The target is a redoxin family protein from Burkholderiales, a relative of the thioredoxins.

Target sequence: MNRRHALFGTVGLAGAGLGAWLAQRRHPAPAVEAPARPASAADAFWLSRFETLEGGELAARSLRGKPLLLNFWATWCAPCVRELPEIEQFLKSRPGWQGLGLAIDRKEAVQAFLGRLPLSLPLALGGVQGLELGRQLGNSQGGLPFSVVFDAGGQLFWRRLGALQSGELEAVAQALASGRPAPEAGKTGA

Its binding site is built largely from loops, which carry T75, W76 and C77, the stretch I104, D105 and R106, and G127 and L144. Neighboring helices add P79, R82, A109, V128 and L131.

Starting minibinder, 66 residues: MSEEQRRRFERIARRIVERYGPSYDAFMRDVREEQRREPNEEAATQFGVVAALVYLRYMERERRRQ

The predicted pose of the binder on its target:
């Protein structure tokens, strides 16, 4: 009992799968054509889109309307990881704030990390674009951790290069709530 | 970090990525080993940033060539 058409279907199936995969790669999210000059450093962030851990996209604009703590981190950055519990606690105590952890890491590494340290902080993947965004926000050397606070109107309120000091986020939140100028970042042992 | 230190970190990271190619786990194992050789936590973190950038750009180039 000999059949002569055992392998013809294989090529067709591979071709169909490849075609679908290529089509997905060729339909990225629409890019803004004029990214060369945002009106402010904050606009560089608010115009951005990031991949989520689930494979979707997060538009930064969806986080407008509340004060936002933006934290740049990575699983290989010891001081970043060390401060995540403080960031988590700060946000849990302030439901009027938004948070975003922008990971300079691969999706799989972040997912494995979350298996060891679960976080409720919203997370997205920054990649190379995320490092450039950090530079535009004032992190000229690309160091980590890097934290930024935007006010409810989307204006840059505060920046912190390096590990957060105890009580520093609370002081920022108090200054923002009372309409006072942002406290000076990194004035001790930071 | 100085420009000279950044170039040193780039050379080390490129050597690691060339050895392992797209294997992120193998790449990061050697990156973490180099982090332990650095004199302090700031330098170790700076190396990690440079290495992440080298890896991500390598993967972008590999995607475009295919």
């Amino acid at each position: 009992m000999n059949r002569r058409h055992a392998l013809f279907g294989t090529v067709g199936l591979a071709g169909a799968g490849l075609g679908a995969w290529l089509a997905q790669r060729r339909h990225p999210a629409p890019a803004v054509e004029a990214p060369a000059r945002p009106a402010s450093a904050a606009d560089a962030f608010w115009l951005s889109r990031f991949e989520t851990l689930e494979g979707g996209e997060l538009a930064a604009r969806s986080l407008r309307g509340k004060p936002l703590l933006l934290n740049f981190w990575a699983t290989w950055c010891a001081p970043c990881v060390r401060e995540l519990p403080e960031i988590e606690q700060f946000l849990k105590s302030r439901p009027g704030w938004q948070g975003l952890g922008l990971a300079i890491d691969r999706k799989e590494a972040v997912q494995a990390f979350l298996g060891r340290l679960p976080l409720s902080l919203p997370l997205a993947l920054g990649g190379v674009q995320g490092l450039e965004l950090g530079r535009q926000l004032g992190n000229s050397q690309g160091g980590l951790p890097f934290s930024v606070v935007f006010d409810a109107g989307g204006q840059l309120f505060w920046r912190r290069l390096g590990a957060l000091q105890s009580g520093e986020l609370e002081a920022v939140a108090q200054a923002l709530a009372s309409g006072r100028p942002a406290p000076e970042a990194g004035k001790t042992g930071a | 970090m100085s420009e000279e230190q950044r170039r040193r970190f780039e050379r080390i990271a490129r050597r690691i990525v060339e050895r392992y190619g797209p294997s992120y786990d193998a790449f990061m194992r050697d990156v973490r080993e180099e982090q332990r050789r650095e004199p302090n936590e700031e330098a170790a973190t700076q190396f990690g940033v440079v290495a992440a950038l080298v890896y991500l750009r390598y993967m972008e180039r590999e995607r475009r060539r295919q």

The binder meets this surface mainly with its second and third helices. Each mutant is compared with the parent, meaning the best design up to that point. Nothing here is measured at the bench: both the structures and the effects on binding are a model's predictions.

## S23→D

Should S23→D be considered a downgrade from the parent?

Prediction: No, an upgrade. Position 23 lies in a binder loop, where neither serine nor aspartate keeps steady contact with the target, so the contacts don't explain the gain. The replacement is carried forward.

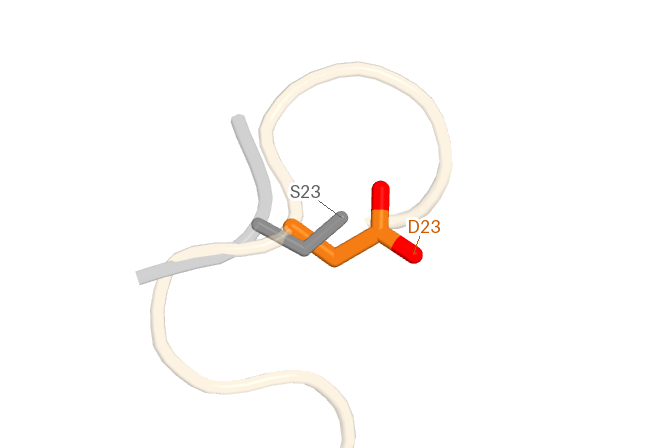
S23→D, with no target residue near enough to draw; close-ups show the old side chain in gray, the new in orange and target residues in blue. In every panel, a dashed line is a polar contact in that particular model; a bond that most other predictions lack is treated as absent in the text.

## Y55→E

Is binding worse or better with Y55→E?

Prediction: Far worse. The parent's tyrosine, on helix 3, rests against target R106. Glutamate could in principle pair with that arginine, yet the mutant cannot be placed reliably on the target, suggesting that the ring serves better here than a charge.

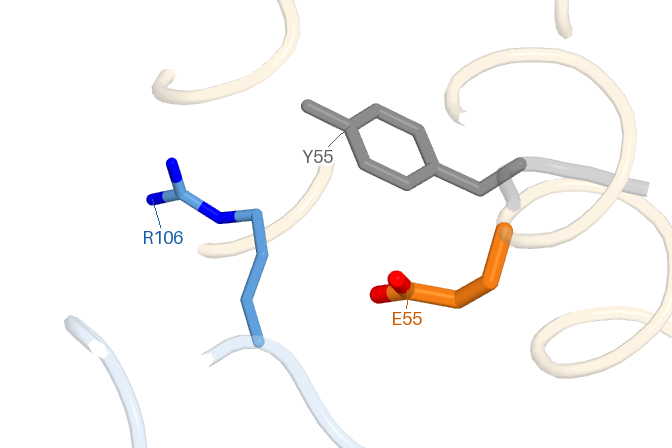
Y55→E beside target R106, with the mutant laid onto the parent's pose.

## Q35→R + E42→V

Is Q35→R + E42→V a gain or a loss for binding?

Prediction: Seemingly a loss. Arginine keeps the glutamine's hydrogen bond to the backbone of target W76, and position 42 has no lasting contact before or after. Farther away, binder L56 comes off target V128. The blame cannot be assigned to either replacement alone.

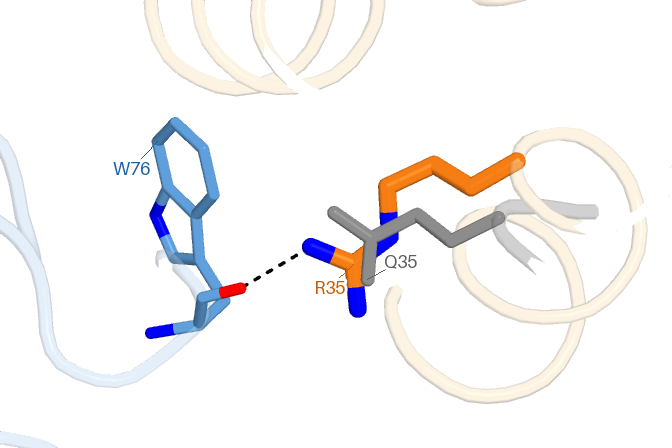
Q35→R next to target W76.

## Y24→E

Is the Y24→E mutant a step down from the parent?

Prediction: Yes, a steep one. From helix 2, the tyrosine hydrogen-bonds to target D105 and lies against R106 and A109. With glutamate, no convincing binding arrangement emerges. Losing the ring and its hydroxyl while bringing a negative charge toward D105 is a likely cause.

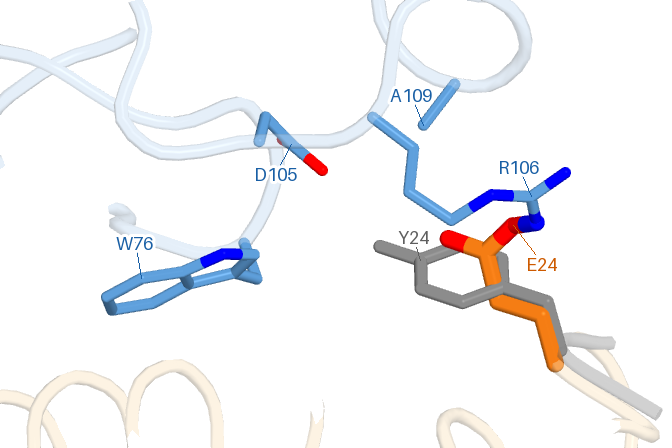
Y24→E among target W76, D105, R106 and A109.

## E42→M + T45→F

Does binding get worse or better with E42→M + T45→F?

Prediction: Much worse. In the parent's helix 3, T45 sits against target L144, while E42 has no steady partner. The mutant has no dependable fit. Crowding by phenylalanine is plausible, though the two replacements aren't separated here.

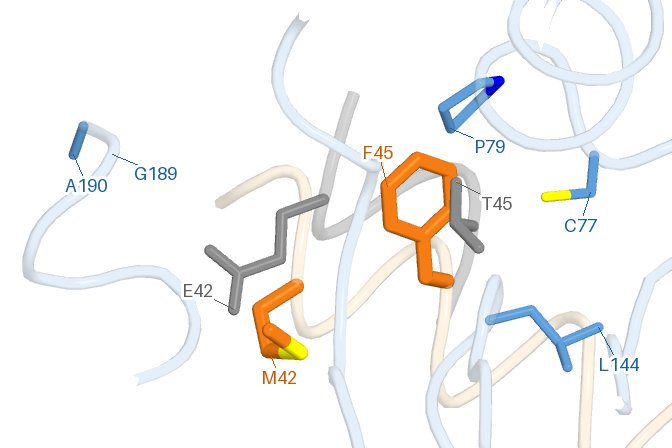
E42→M + T45→F with target C77, P79, L144, G189 and A190.

## R32→Q + Y55→F

Does R32→Q + Y55→F amount to a gain or a loss?

Prediction: Apparently a loss. Position 32 only grazes target T75 and W76 with either side chain. Phenylalanine at 55 fails to hold the tyrosine's contact with target R106, and binder E41 parts from target P79. Either replacement, or both, could be responsible.

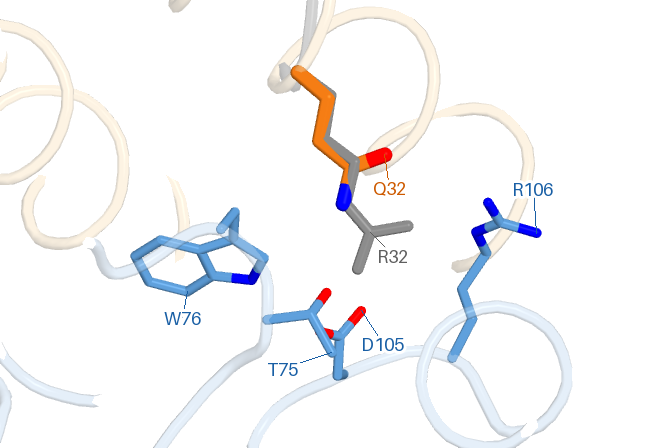
R32→Q with target T75, W76, D105 and R106, the parent laid onto the mutant's pose.

## Y24→F

Should we count Y24→F as a downgrade?

Prediction: Yes, a large one. Removing just the hydroxyl eliminates the hydrogen bond to target D105. The binder settles differently, with the ring against target G127 and V128 instead of R106 and A109. Together with the glutamate result, this suggests that the position needs a ring that can also donate a hydrogen bond.

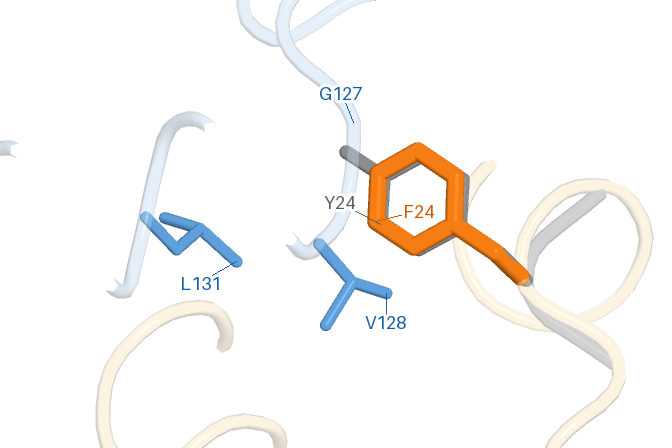
Y24→F with target G127, V128 and L131, the parent laid onto the mutant's pose.

## E42→R

Is binding worse or better with E42→R?

Prediction: Neither; about unchanged. Neither side chain engages the target steadily, which probably explains why even a charge reversal is tolerated. The parent keeps E42.

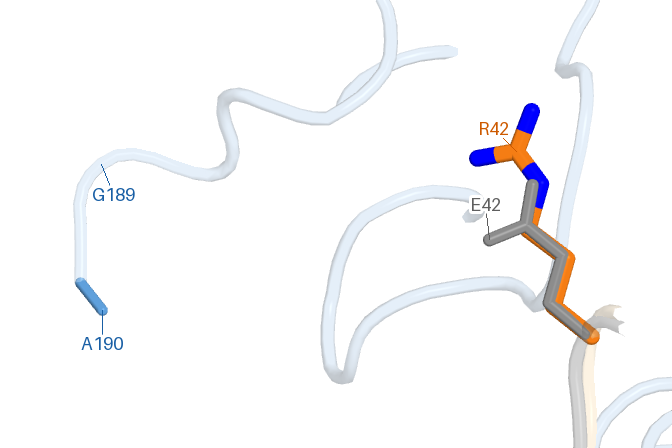
E42→R with target G189 and A190.

## A52→P

Would A52→P be a gain or a loss?

Prediction: Seemingly a heavy loss. The alanine touches target W76 from within helix 3, and the proline mutant has no trustworthy placement. Proline lacks the backbone hydrogen that a helix needs, so it may distort a segment that supplies much of the interface.

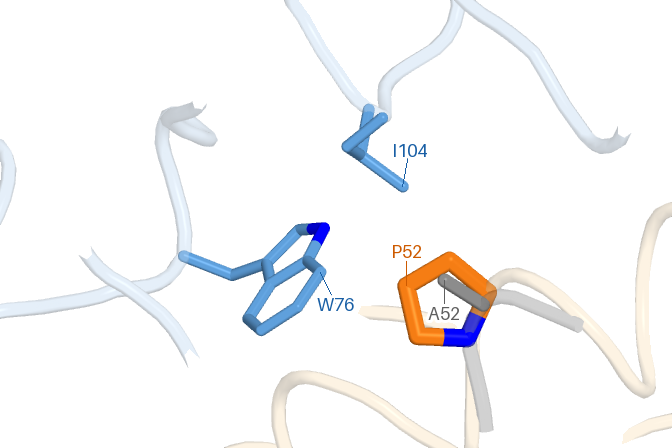
A52→P near target W76 and I104, with the mutant laid onto the parent's pose.

## L56→G

Is L56→G a downgrade from the parent?

Prediction: No, essentially a lateral move. The leucine, on helix 3, covers target G127 and V128, whereas glycine merely brushes V128. That nonpolar contact apparently contributes little overall. The parent stays as it is.

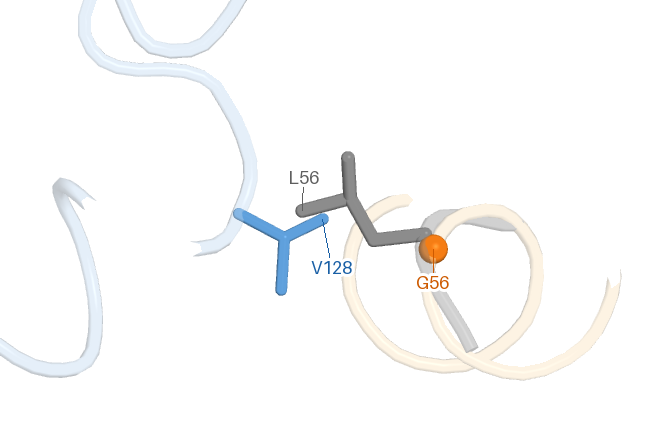
L56→G by target V128, with the parent laid onto the mutant's pose.

## L56→E

Does L56→E make binding worse or better?

Prediction: Far better. Glutamate gives up leucine's contact with target G127 but stays against V128 and forms a salt bridge with R106. Since simply removing the leucine changes little, the new charge pair is the likely source of the gain. This mutant, which also carries D23, becomes the parent.

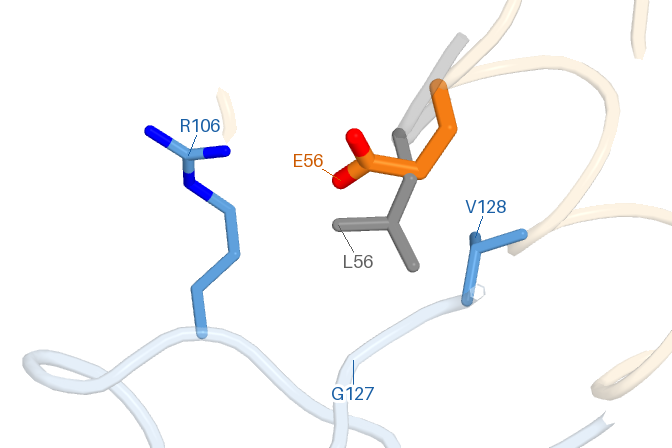
L56→E with target R106, G127 and V128.

## M28→W

Is M28→W a gain or a loss for binding?

Prediction: Seemingly a large loss. Both side chains reach from helix 2 to target W76. With tryptophan, binder Y24 picks up target A109, but binder E41 and Y55 lose target P79 and R106, respectively. The bulky ring may nudge the binder out of a fit that flexible methionine allows.

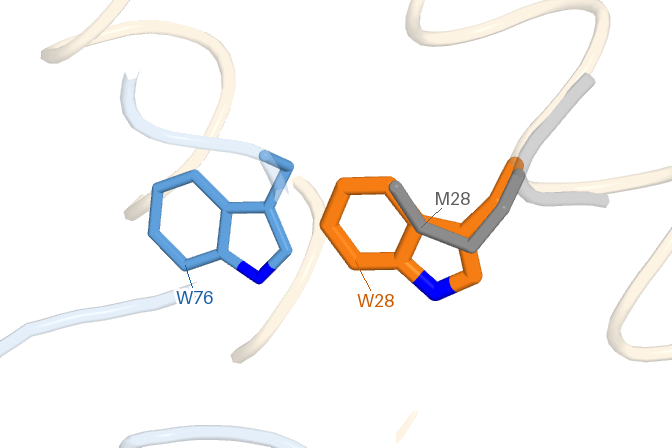
M28→W beside target W76.

## R32→Q

Should R32→Q on its own be considered a downgrade?

Prediction: Yes, a downgrade. In the current parent, this helix 2 arginine hydrogen-bonds to target T75 and lies along W76. Glutamine only skims W76, and binder E41 again loses target P79. The shorter side chain seems to lack the reach, which may also account for the earlier result with R32→Q + Y55→F.

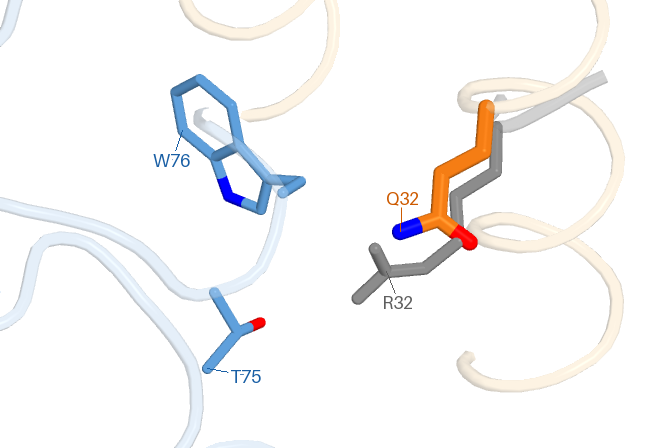
R32→Q with target T75 and W76.

## T45→K

Is binding worse or better with T45→K?

Prediction: Far worse. Threonine nestles against target C77 and L144. With lysine, the binder sits differently, leaving position 45 in glancing contact with target E51. This and the earlier mutant containing T45→F both suggest little room for a large side chain.

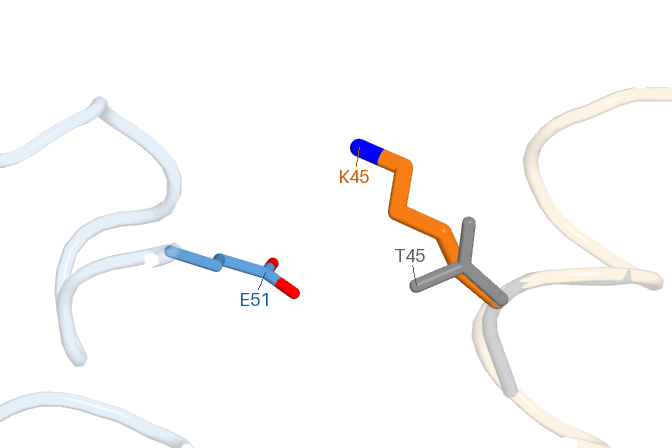
T45→K near target E51, with the parent laid onto the mutant's pose.

## A52→F + Y55→F

Does A52→F + Y55→F come out as a gain or a loss?

Prediction: Seemingly a gain. Where alanine scarcely reaches target W76, phenylalanine at 52 contacts W76, I104, D105, G127 and V128. The ring at 55 stays against target R106 without its hydroxyl, and binder Y24 gains target A109. Filling the space between the target's loops is a plausible explanation, although neither replacement is tested alone. Both pass into the new parent.

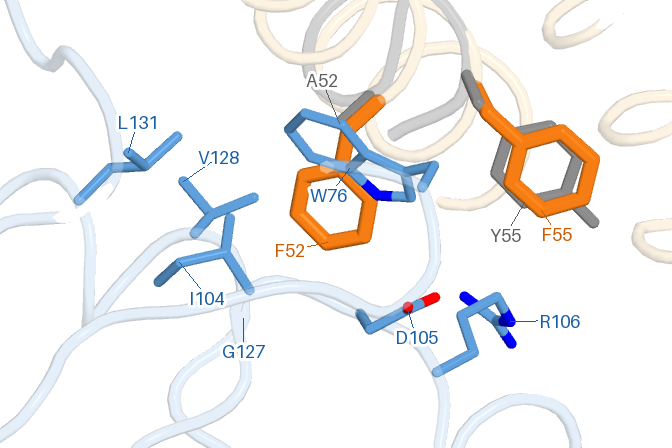
A52→F + Y55→F among target W76, I104, D105, R106, G127, V128 and L131.

## E41→N + F52→M

Is E41→N + F52→M a step down from the parent?

Prediction: Yes, a big one. On helix 3, asparagine trades the glutamate's salt bridge with target R82 for contact with P79. Methionine retains only target W76 and D105 from the ring's partners.

Binder T45 gains contact with target C77 and P79 and a hydrogen bond to the L144 backbone. However, binder R32 loses its hydrogen bonds to target T75, and binder Y24 leaves target A109. The missing charge and the missing ring could each contribute.

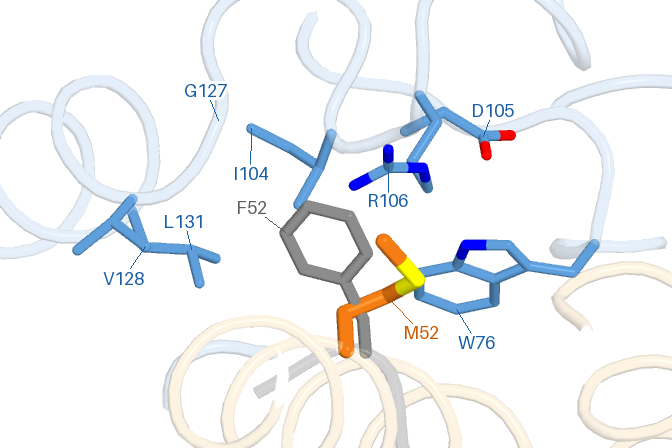
F52→M with target residues including W76, I104, D105 and V128.

## Q35→S

Does binding get worse or better with Q35→S?

Prediction: Neither; much the same. Serine drops this helix 2 position's hydrogen bond to the backbone of target W76. Binder R32 also loses its bonds to target T75, and binder F52 slips off W76, while binder V49 gains target L144. The contacts don't explain why this costs so little. The parent keeps Q35.

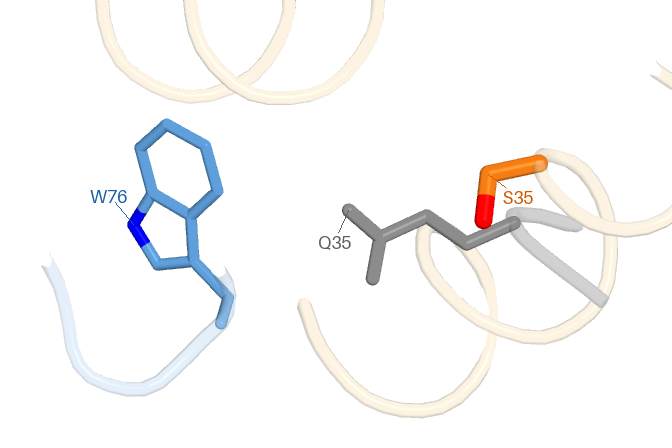
Q35→S next to target W76.

## F52→K

Is F52→K a gain or a loss for binding?

Prediction: Seemingly a severe loss. The ring's broad contact shrinks to a light touch on target W76 and I104. Binder T45 gains target C77, but binder Y24, R32 and L53 lose their respective holds on target A109, the T75 backbone and V128. A flexible, charged side chain probably suits this largely nonpolar hollow poorly, even with target D105 nearby.

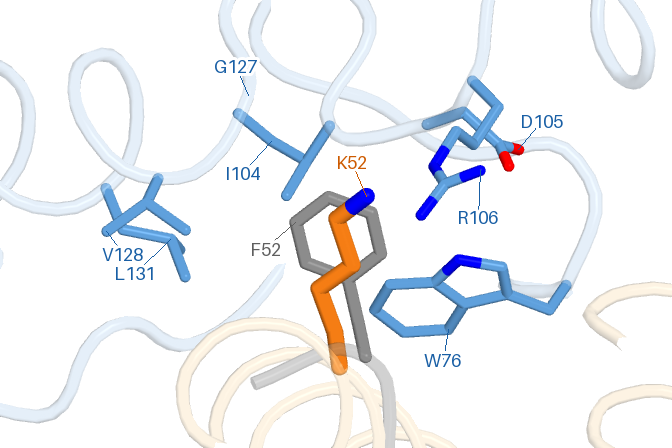
F52→K with target residues including W76, I104, D105 and V128.

## The design and its target

The best design in the series carries S23→D + A52→F + Y55→F + L56→E. It is predicted to bind far better than the start, and its interface is modelled with confidence.

Final sequence: MSEEQRRRFERIARRIVERYGPDYDAFMRDVREEQRREPNEEAATQFGVVAFLVFERYMERERRRQ

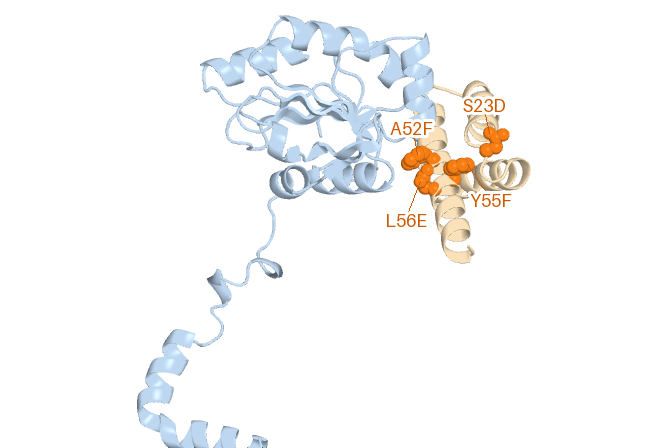
The whole final complex, with the target in pale blue, the binder in pale orange and side chains that differ from the start as orange spheres.

On binder helix 2, the predictions favor tyrosine at 24, with its hydroxyl on target D105 and its ring against R106 and A109. They also favor methionine at 28 against target W76 and a long arginine at 32 that reaches target T75.

On helix 3, they favor phenylalanine at 52 between the target's loops and a compact threonine at 45 beside target L144. Target R106 is best met by an aromatic ring at 55 and a glutamate at 56. Binder V49 and L53 add nonpolar contact across target W76, V128 and L131, and binder E41 pairs with target R82, though none of these three is varied alone.

Binder position 42 tolerates a charge reversal, 35 tolerates serine, and aspartate is preferred at 23 for no evident structural reason. The predictions argue against removing the hydroxyl at 24, adding bulk at 28 or 45, shortening 32, or putting proline or lysine at 52. Charge also needs exact placement: positions 24, 55 and 56 all border target R106, yet glutamate is predicted to help binding only at 56 and to harm it badly at the other two.